# Reading a CheW Binder, Edit by Edit

The target is the chemotaxis protein CheW from a member of the Spirochaetota, an adaptor that helps link bacterial chemoreceptors to the kinase CheA. Nothing here is measured: the structures are models, and every binding effect is a prediction read from them.

Target sequence: MSTDAENQYVAFKLGNEEYGVKILSVQEIYSLPVLTRIPNTPPFIKGVINLRGDVIPIIDLRTKFNMEHQETGKNSVIIVAKTGAEEKNLKTIGMVVDTVSDVLTFSRDNIQDMPEFSSGINTRYIEKMGKIGDRLVILLNLEKLLSLEELTQIDSISRK

The binder is a 64-residue minibinder made of short helices.

Starting binder sequence: SMSPRERFQQALRIAGKANQGPLSEEEKQFLRELLADRYGYPPEDLEDMTGEELVDLLFEGIRQ

Computed backbone of the complex, before any changes:
């Protein structure tokens, strides 16, 4: 596996903010399909899709991040990625985003750790920030995106 | 041979490389084949595209 891939991120937007997830974690990116809703799931679960026989839970990142709710647009996509801390226990999830713009490569010169915010905002899954030109990209740590409790809930939905 | 998922992941790596310098002919050919197979673009429309144009088309395909 190329060392360049470890520094590459799929860039995507939620509203006016740009985010990134490691390319090595991304399996697929699709335009937003019709989702199957499942009642009584946690609020951040938007629904599920069937991907080649696997039931994949679809995460509403706006709800997860306590952002204002917005209707999905025609450019909305689902990024299918693996999340979790250990290779043997990775979970496959989908994340709905407003659009996917690019694949960006960062180096030590244009990436830094996020400073701790004083407002009490939980930022454990916002690990680093990257800058390319005027673009500021919030780099998500998919290993920390979901709590152990949330991973257990996702596992019950996506179990195959 | 590569699975469809592996082909897509490789296409993303190539797209990231395009931002750092020109793509090789092998990398461009990989994108052409993926764009035709995955998104149905006519191969004749892809033959003369630059690496930058092929990457732009990849993201257009993703969004359709």
């Amino acid at each position: 596996m190329s060392t360049d891939a470890e520094n590459q991120y799929v860039a995507f937007k939620l509203g006016n903010e740009e985010y990134g997830v490691k390319i090595l974690s991304v399996q697929e990116i699709y335009s937003l399909p019709v989702l199957t809703r499942i009642p009584n799931t946690p609020p951040f679960i938007k629904g599920v899709i069937n991907l080649r026989g696997d039931v994949i839970p679809i995460i509403d990142l706006r709800t997860k991040f306590n952002m204002e709710h917005q209707e999905t647009g025609k450019n909305s996509v689902i990024i299918v990625a693996k999340t979790g801390a250990e290779e043997k226990n990775l979970k496959t999830i989908g994340m709905v985003v407003d659009t996917v713009s690019d694949v960006l490569t960062f180096s030590r010169d244009n990436i830094q750790d996020m400073p701790e915010f004083s407002s009490g905002i939980n930022t454990r899954y916002i690990e680093k920030m990257g800058k390319i030109g005027d673009r500021l990209v919030i780099l998500l740590n998919l290993e920390k995106l979901l709590s152990l409790e949330e991973l257990t809930q996702i596992d019950s939905i996506s179990r195959k | 041979s590569m699975s469809p998922r592996e082909r897509f992941q490789q296409a993303l790596r190539i797209a990231g490389k395009a931002n750092q310098g020109p793509l090789s002919e092998e990398e461009k050919q990989f994108l052409r084949e993926l764009l035709a197979d995955r998104y149905g673009y006519p191969p004749e429309d892809l033959e003369d595209m630059t690496g930058e144009e092929l990457v732009d088309l990849l993201f257009e395909g993703i969004r359709q």

The site on the target is mostly strand. One stretch runs from Gln27 to Ser31 and another from Thr99 to Thr105, with Ala5, Ile23 and Leu24 on nearby helices. It mixes greasy side chains such as Ile29, Val100 and Val103 with two acids, Glu28 and Asp102. The binder's helix 1 supplies most of the contacts, helix 4 covers Val100 and its neighbors, and Arg38 reaches in from helix 2.

Each candidate below applies its edits to the template, meaning the best design so far. All edits, written like p.Arg13Gln, are in the binder. Try to answer each question before reading on.

## 1. Positions 13 and 63

If p.Arg13Gln and p.Arg63Gln were made together, would you call the result a stronger or weaker binder?

Result: Neither; it is predicted to be comparable to before, and the template stays as it was.

In helix 1, Arg13 packs against the target's Ala5, and its backbone hydrogen-bonds to Gln8. Gln13 keeps both and adds Ile23. In helix 4, Arg63 lies on Asn75 and its side chain bonds to the backbone of Val100; Gln63 makes only glancing contacts there. Binder Gln9 also gains bonds to the backbone of Ile23 and Leu24. Perhaps the gains and losses cancel.

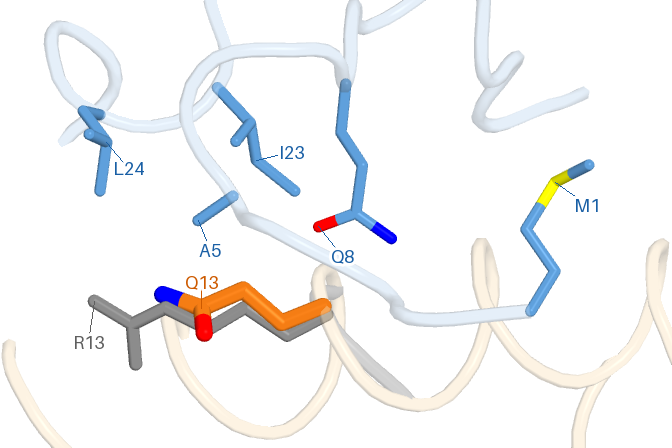
Close-up of p.Arg13Gln, with the old side chain in gray, the new one in orange and the target's Met1, Ala5, Gln8, Ile23 and Leu24 in blue. Each close-up shows one of several predicted models, with close polar atoms joined by dashes; the discussion ignores those that don't recur across predictions.

## 2. Positions 59 and 64

Is binding to the target preserved, improved, or reduced following p.Phe59Asn with p.Gln64Leu?

Result: Reduced, and by a large margin in the prediction. The template is kept.

Phe59, in helix 4, covers the target's Val100, Ser101 and Asp102. Gln64, the last residue, bonds to Ser31 through its backbone. The model finds no reliable placement for this candidate, so there are no new contacts to compare. A likely factor is that asparagine is smaller and polar, a poor substitute for an aromatic ring beside Val100, but the pair is not separated.

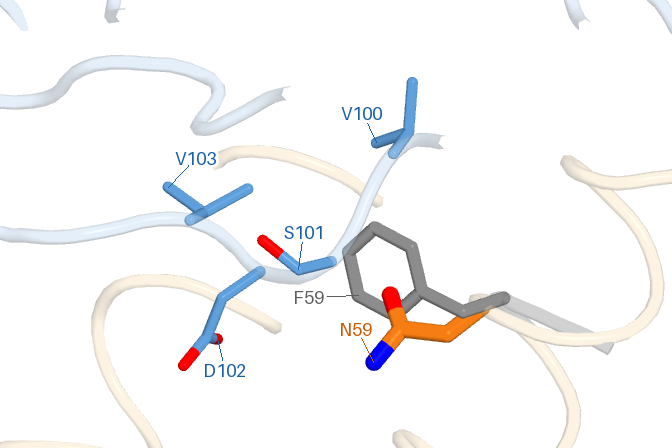
Close-up of p.Phe59Asn, the variant laid onto the earlier design's pose, with the target's Val100, Ser101, Asp102 and Val103.

## 3. Positions 8 and 12

Would p.Phe8Tyr plus p.Leu12Phe tighten or loosen the grip on the target?

Result: Loosen it, with a large predicted drop. The template does not change.

Both residues sit on helix 1. Phe8 packs against the target's Glu28 and Ile29, while Leu12 nestles among Ile23, Ile29 and Val103. The edited binder is not placed with any confidence. One edit adds a polar hydroxyl and the other a bulkier ring, and either could disturb a greasy, well-filled patch. Which one matters more is unknown.

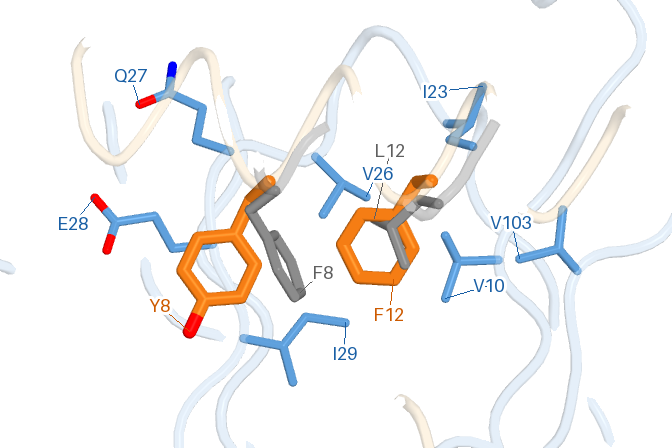
Close-up of p.Leu12Phe and p.Phe8Tyr, with the target's Val10, Ile23, Val26, Gln27, Glu28, Ile29 and Val103.

## 4. Positions 8 and 16

Does combining p.Phe8Trp and p.Gly16Ala leave binding unchanged?

Result: No, predicted binding goes down, and steeply. The template stands.

Phe8 is again the residue resting on the target's Glu28 and Ile29. Gly16, further along helix 1, only brushes Gln8, Val103 and Thr105. The model offers no trustworthy pose for the pair. Tryptophan is larger than phenylalanine and may be too big for this spot, though the methyl group added at position 16 cannot be ruled out as a cause.

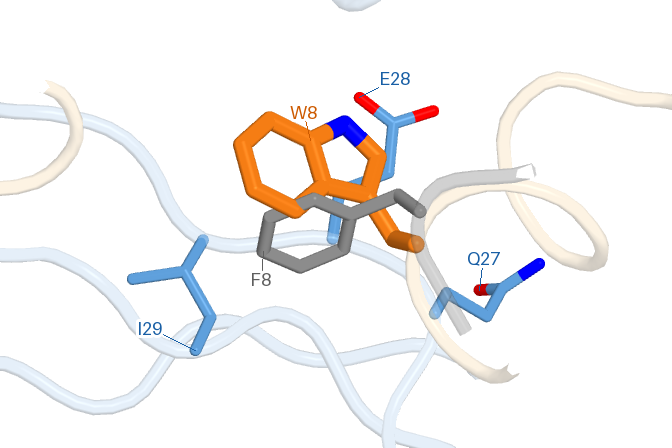
Close-up of p.Phe8Trp, with the target's Gln27, Glu28 and Ile29.

## 5. Positions 9 and 59

Do p.Gln9Asp and p.Phe59Leu make this binder stickier to the target?

Result: No, it is expected to be much less sticky. The template is retained.

Gln9, on helix 1, uses its side chain to hydrogen-bond to the backbone of the target's Val26. Phe59 covers Val100, Ser101 and Asp102. Once both change, the docking becomes uncertain. Aspartate is shorter than glutamine and negatively charged, while leucine stays greasy but gives up the aromatic ring. Either loss could contribute, and this candidate cannot say which dominates.

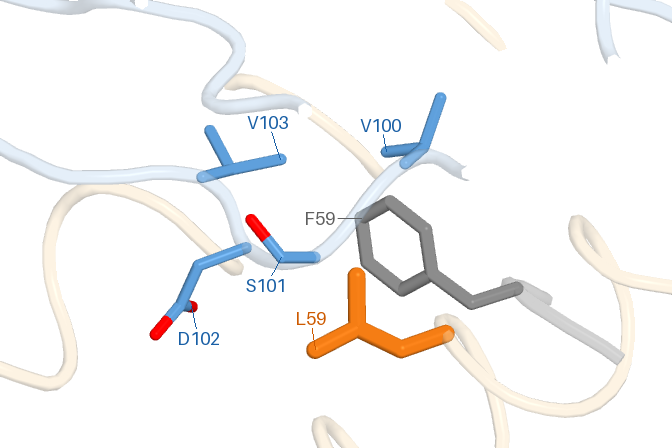
Close-up of p.Phe59Leu, with the target's Val100, Ser101, Asp102 and Val103.

## 6. Positions 38 and 63

Which direction does binding move with p.Arg38Ala and p.Arg63Gln?

Result: Downward, and far, according to the prediction. The template remains in place.

Arg38, in helix 2, forms a salt bridge with the target's Glu28. Arg63 packs on Asn75 and bonds to the backbone of Val100. No dependable pose survives the double change. Alanine has no charge to offer Glu28. Since p.Arg63Gln was also part of the level result in candidate 1, suspicion leans toward position 38, without proof.

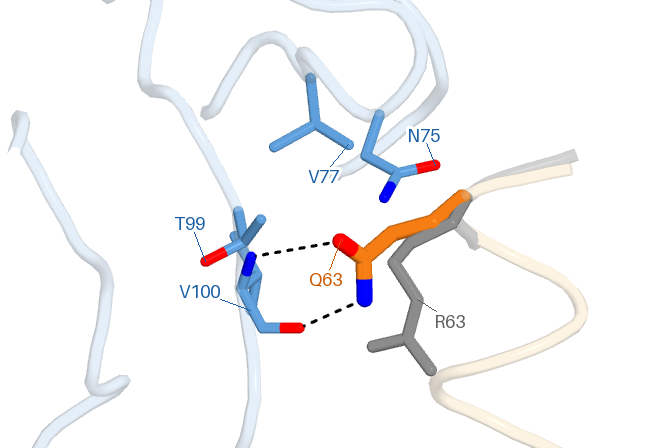
Close-up of p.Arg63Gln, with the target's Asn75, Val77, Thr99 and Val100.

## 7. Positions 14 and 62

If p.Ile14Leu and p.Ile62Phe were made, would you call the result a stronger or weaker binder?

Result: Stronger, by a clear predicted step. This candidate becomes the new template.

Position 14 has no steady contact with the target before or after. In helix 4, Ile62 packs on Ile29 and shares a backbone-to-backbone bond with Ser31; Phe62 keeps both and also reaches Val100. Elsewhere, Phe8 gains Gln27, Gln9 gains a bond to the backbone of Leu24, and Leu12 trades Ile29 for Val10. Arg63 loses its bond to Val100. The larger greasy ring at 62 plausibly helps, but the edits arrive together.

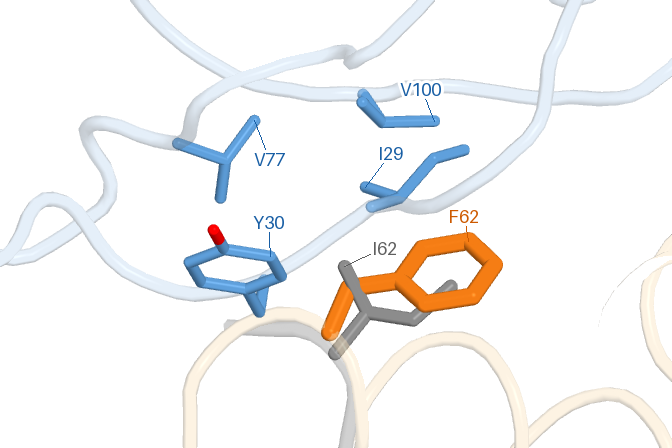
Close-up of p.Ile62Phe, with the target's Ile29, Tyr30, Val77 and Val100.

## 8. Positions 9 and 20

Is binding to the target preserved, improved, or reduced following p.Gln9Ala and p.Gln20Asn?

Result: Reduced, with a large predicted loss. The template from candidate 7 stays.

In that template, the Gln9 side chain bonds to the backbone of the target's Ile23, Leu24 and Val26. Ala9 merely grazes Ile23, and nearby Leu12 loses Val10. Position 20 lightly touches Thr105 either way. Alanine has no polar group with which to replace those bonds, so position 9 looks like the likelier source of the loss.

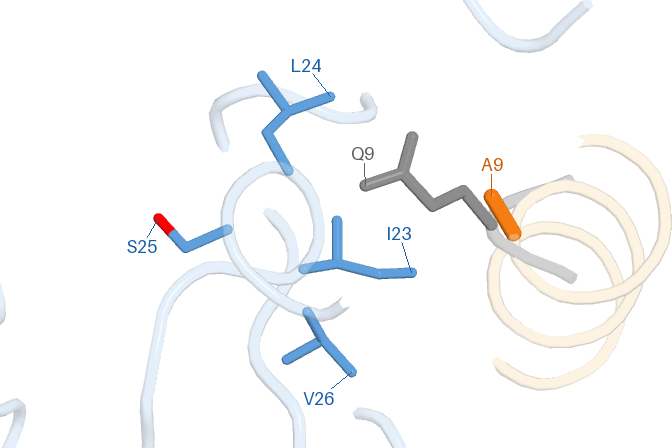
Close-up of p.Gln9Ala, with the target's Ile23, Leu24, Ser25 and Val26.

## 9. Positions 38 and 63

Would p.Arg38Ala together with p.Arg63Lys tighten or loosen the grip on the target?

Result: Loosen it, and severely, as modelled. The template is unchanged.

Arg38 holds its salt bridge to the target's Glu28, and Arg63 now only packs on Asn75. The edited version has no pose worth trusting. Lysine preserves the positive charge at 63, whereas alanine removes the one at 38. That makes the lost partner for Glu28 the more natural suspect, though the two edits remain entangled.

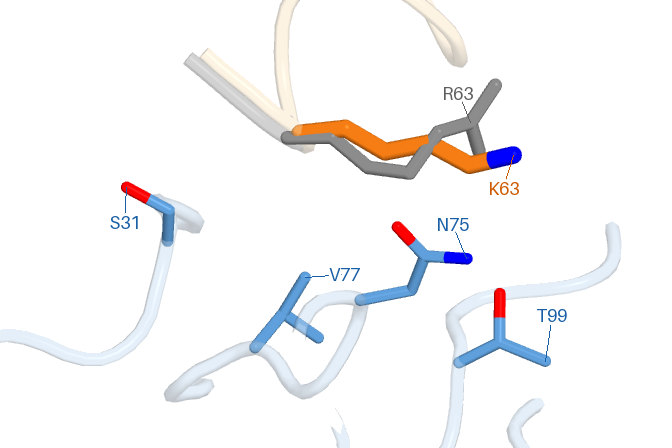
Close-up of p.Arg63Lys, with the target's Ser31, Asn75, Val77 and Thr99.

## 10. Positions 19 and 64

Does making p.Asn19Asp and p.Gln64Asn leave binding unchanged?

Result: No, predicted binding goes down, plainly but not drastically. The template holds.

Asn19, late in helix 1, hydrogen-bonds to the target's Asp102 and to the backbone of Val103. Asp19 keeps no steady contact. At the chain's end, Asn64 just touches Ser31, where Gln64 had a backbone bond. Placing a negative side chain near the negative Asp102 probably causes repulsion, although the change at 64 may add to the cost.

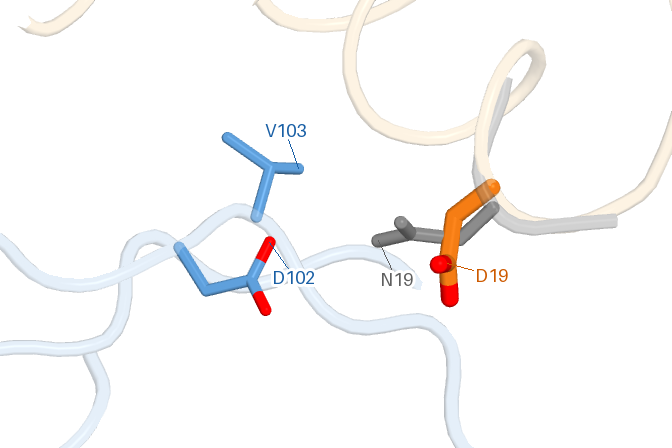
Close-up of p.Asn19Asp, with the target's Asp102 and Val103.

## 11. Positions 15 and 38

Do p.Ala15Ser and p.Arg38Gly make this binder stickier to the target?

Result: No, it is predicted to be far less sticky. The template carries on.

Ala15, on helix 1, packs against the target's Val103, and Arg38 pairs with Glu28. With both edited, the model cannot settle the binder on the site. Glycine has no side chain at all, so nothing is left to answer the charge on Glu28. Serine also brings a polar group to a greasy contact, and its share is unknown.

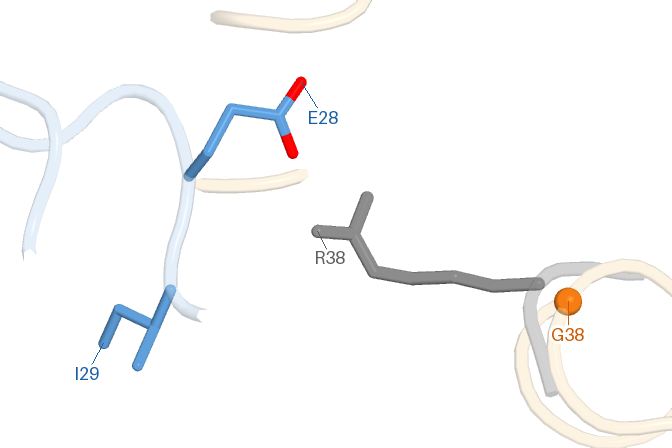
Close-up of p.Arg38Gly, the variant laid onto the earlier design's pose, with the target's Glu28 and Ile29.

## 12. Positions 9 and 63

Which direction does binding move with p.Gln9Asn and p.Arg63His?

Result: Downward, by a plain predicted margin. The template is not replaced.

His63 actually gains contacts: bonds to Thr99 and to the backbone of the target's Asn75, plus packing on Asn75 and Val77. Arg38 adds a bond to the backbone of Ile29. Asn9, however, loses all three of Gln9's backbone bonds and only skims Val26, while Leu12 loses Val10. Asparagine is shorter than glutamine and may not reach, a loss the new contacts do not seem to repay.

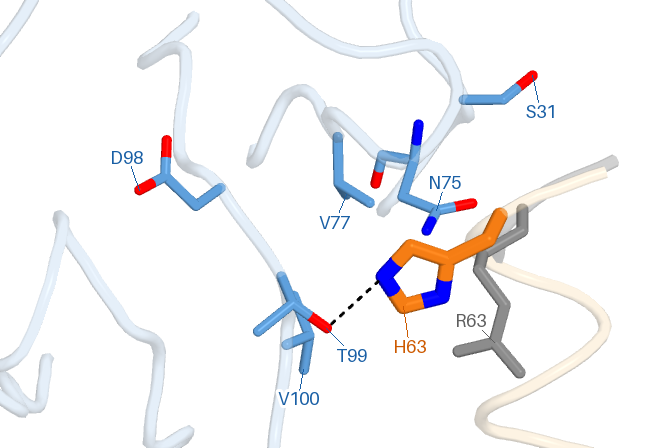
Close-up of p.Arg63His, with the target's Ser31, Asn75, Val77, Asp98, Thr99 and Val100.

## 13. Positions 15 and 38

If p.Ala15Val and p.Arg38Trp were made, would you call the result a stronger or weaker binder?

Result: Weaker, by a wide predicted margin. The template persists.

Ala15 lies against the target's Val103, and Arg38 bridges to Glu28. The modelled complex loses its definition, leaving no new contacts to interpret. Tryptophan is large and uncharged, so it cannot replace the salt bridge. Valine is bulkier than alanine and could crowd Val103, so the blame may be shared.

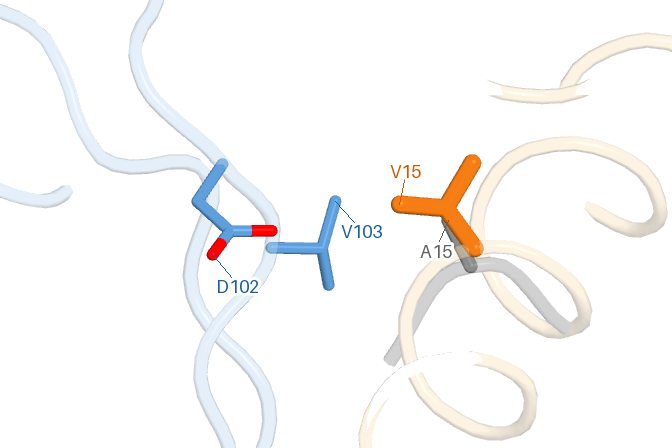
Close-up of p.Ala15Val, with the target's Asp102 and Val103.

## 14. Positions 12 and 20

Is binding to the target preserved, improved, or reduced following p.Leu12Tyr and p.Gln20Ser?

Result: Reduced, and heavily, in the prediction. The template stays put.

Leu12 now packs on the target's Val10, Ile23 and Val26, all greasy. Gln20 has only a faint contact with Thr105. The edited binder has no well-defined position. Tyrosine brings both bulk and a polar hydroxyl into a greasy pocket, which makes it the likelier problem, given how little Gln20 contributes.

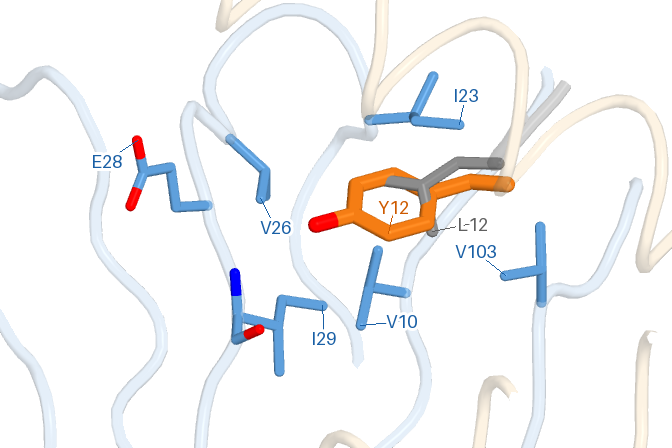
Close-up of p.Leu12Tyr, with the target's Val10, Ile23, Val26, Glu28, Ile29 and Val103.

## 15. Positions 15 and 19

Would p.Ala15Met and p.Asn19His tighten or loosen the grip on the target?

Result: Loosen it, to a plain degree, as predicted. The template is kept.

Met15 still packs on the target's Val103. His19 keeps the bond to Asp102 but drops the one to the backbone of Val103. Arg5 picks up a bond to Gln27. The missing backbone bond may explain part of the decline, but the added bulk at 15 is not tested separately.

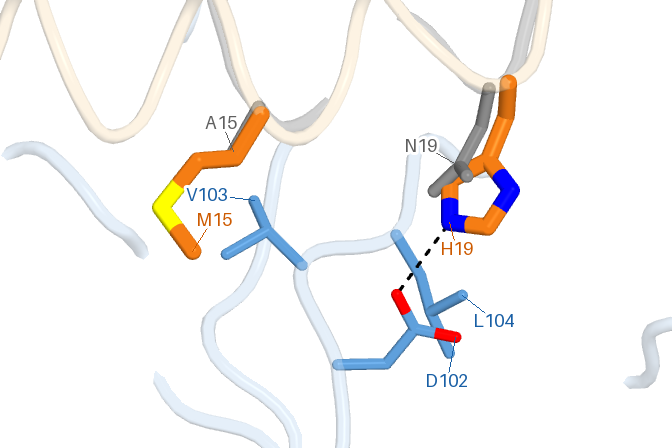
Close-up of p.Asn19His and p.Ala15Met, with the target's Asp102, Val103 and Leu104.

## 16. Positions 12 and 20

Does pairing p.Leu12Ile with p.Gln20Met leave binding unchanged?

Result: No, predicted binding goes down, with a large fall. The template survives.

Ile12 holds on to the target's Ile23 but lets go of Val10 and Val26. Met20 gains packing on Thr105. Isoleucine is as greasy as leucine but differently branched, so shape may matter here as well as greasiness. The new contact at 20 does not offset the loss.

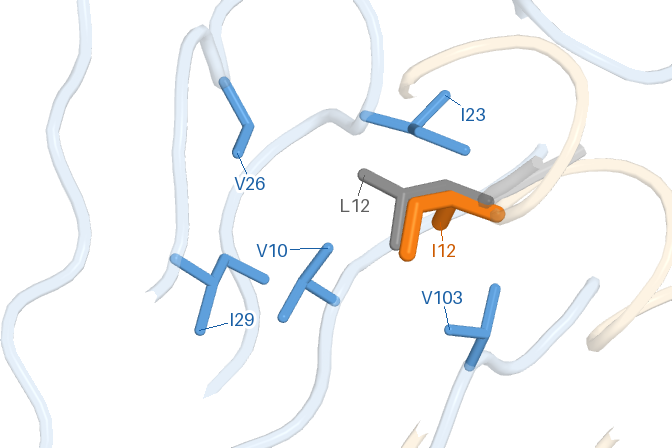
Close-up of p.Leu12Ile, with the target's Val10, Ile23, Val26, Ile29 and Val103.

## 17. Positions 13 and 52

Do p.Arg13Gln and p.Glu52Arg make this binder stickier to the target?

Result: Yes, stickier, by a clear predicted step. This candidate is the new template.

Gln13 still packs on the target's Ala5 and Ile23 but loses the backbone bond to Gln8. In helix 4, Glu52 has no steady contact, whereas Arg52 forms a salt bridge with Asp102. Phe59 also gains Val103, and Gln9 gives up its bond at Leu24. Opposite charges meeting at Asp102 offer a reasonable explanation, though not an isolated one.

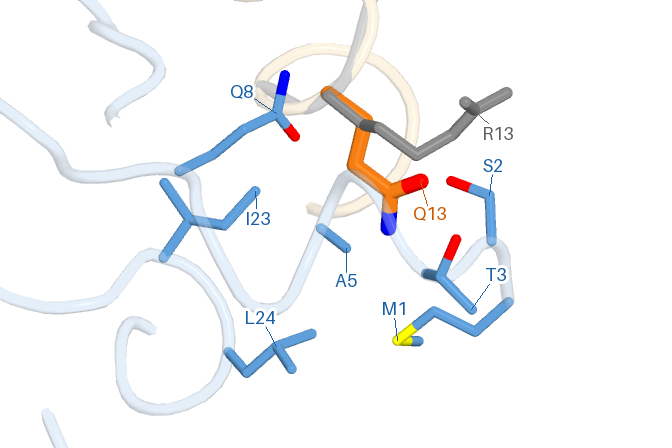
Close-up of p.Arg13Gln, with the target's Met1, Ser2, Thr3, Ala5, Gln8, Ile23 and Leu24.

## 18. Positions 5 and 38

Which direction does binding move with p.Arg5Ile and p.Arg38Lys?

Result: Downward, by a large predicted amount. The template from candidate 17 stays.

Arg5, near the start of helix 1, packs on the target's Gln27 but sits close to the target's own Arg52, a like charge. Ile5 removes that clash, yet finds only a faint touch at Asn122. Lys38 is still positive but makes no steady contact, and Gln9 loses its bond at Ile23. The whole binder shifts, so the contacts cannot pin the loss on one edit.

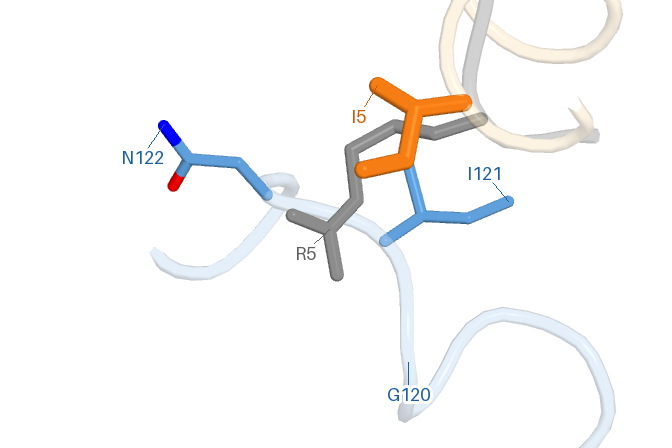
Close-up of p.Arg5Ile, the old binder laid onto the new pose, with the target's Gly120, Ile121 and Asn122.

## 19. Positions 10 and 34

If p.Gln10Met and p.Leu34Phe were made, would you call the result a stronger or weaker binder?

Result: Stronger, by a clear predicted margin. This candidate becomes the template.

Neither residue has a steady contact beforehand. Met10, on helix 1, only brushes the target's Thr3, and Phe34, in helix 2, still touches nothing. Arg38 gains a bond to the backbone of Ile29, while Gln13 loses Ile23. These small changes do not really explain the improvement.

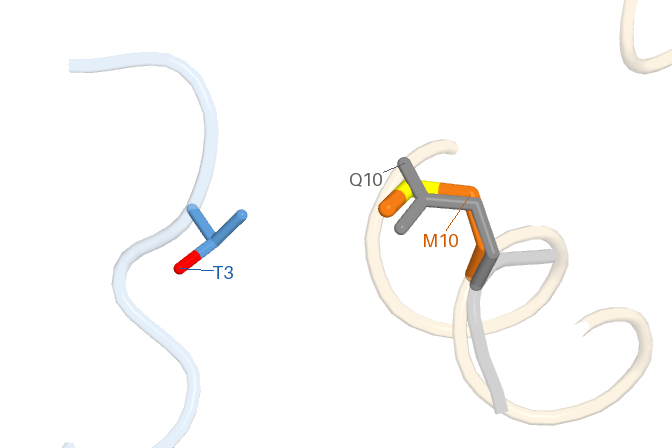
Close-up of p.Gln10Met, with the target's Thr3.

## What this target wants from a binder

The best design overall is candidate 19, predicted to bind far more strongly than the start. It carries p.Gln10Met, p.Arg13Gln, p.Ile14Leu, p.Leu34Phe, p.Glu52Arg and p.Ile62Phe.

Final binder sequence: SMSPRERFQMALQLAGKANQGPLSEEEKQFLREFLADRYGYPPEDLEDMTGRELVDLLFEGFRQ

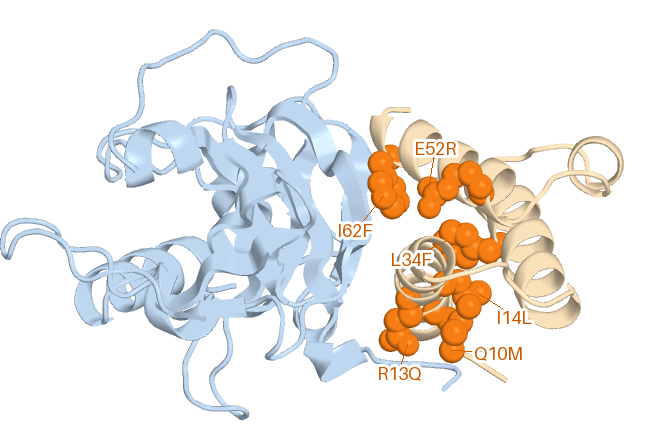
The whole final complex, with the target in pale blue, the binder in pale orange and the side chains that differ from the start as orange spheres.

Because edits always came in pairs, these lessons are what the predictions favor, not proofs.

The greasy core favors Phe8, Leu12, Phe59 and Phe62 on the binder, set against target residues such as Ile23, Ile29, Val100 and Val103. Every replacement tried at 8, 12 or 59 belonged to a losing pair, even close relatives, so shape seems to count along with greasiness. Position 15 favors a small alanine against Val103.

Polar positions look just as particular. Gln9 suits the exposed backbone around Ile23 and Val26, and shorter side chains there did worse. Asn19 suits Asp102 and the backbone of Val103. Arg38 answers Glu28, and all five pairs that replaced it, including one with lysine, fell far behind. Position 13 accepts glutamine, and 63 seems more forgiving than 38.

Avoid placing negative charge beside Asp102, polar groups or extra bulk in the greasy core, and anything that costs Glu28 its arginine partner. A positive residue at 52 may help near Asp102, although that salt bridge is not among the final model's main contacts.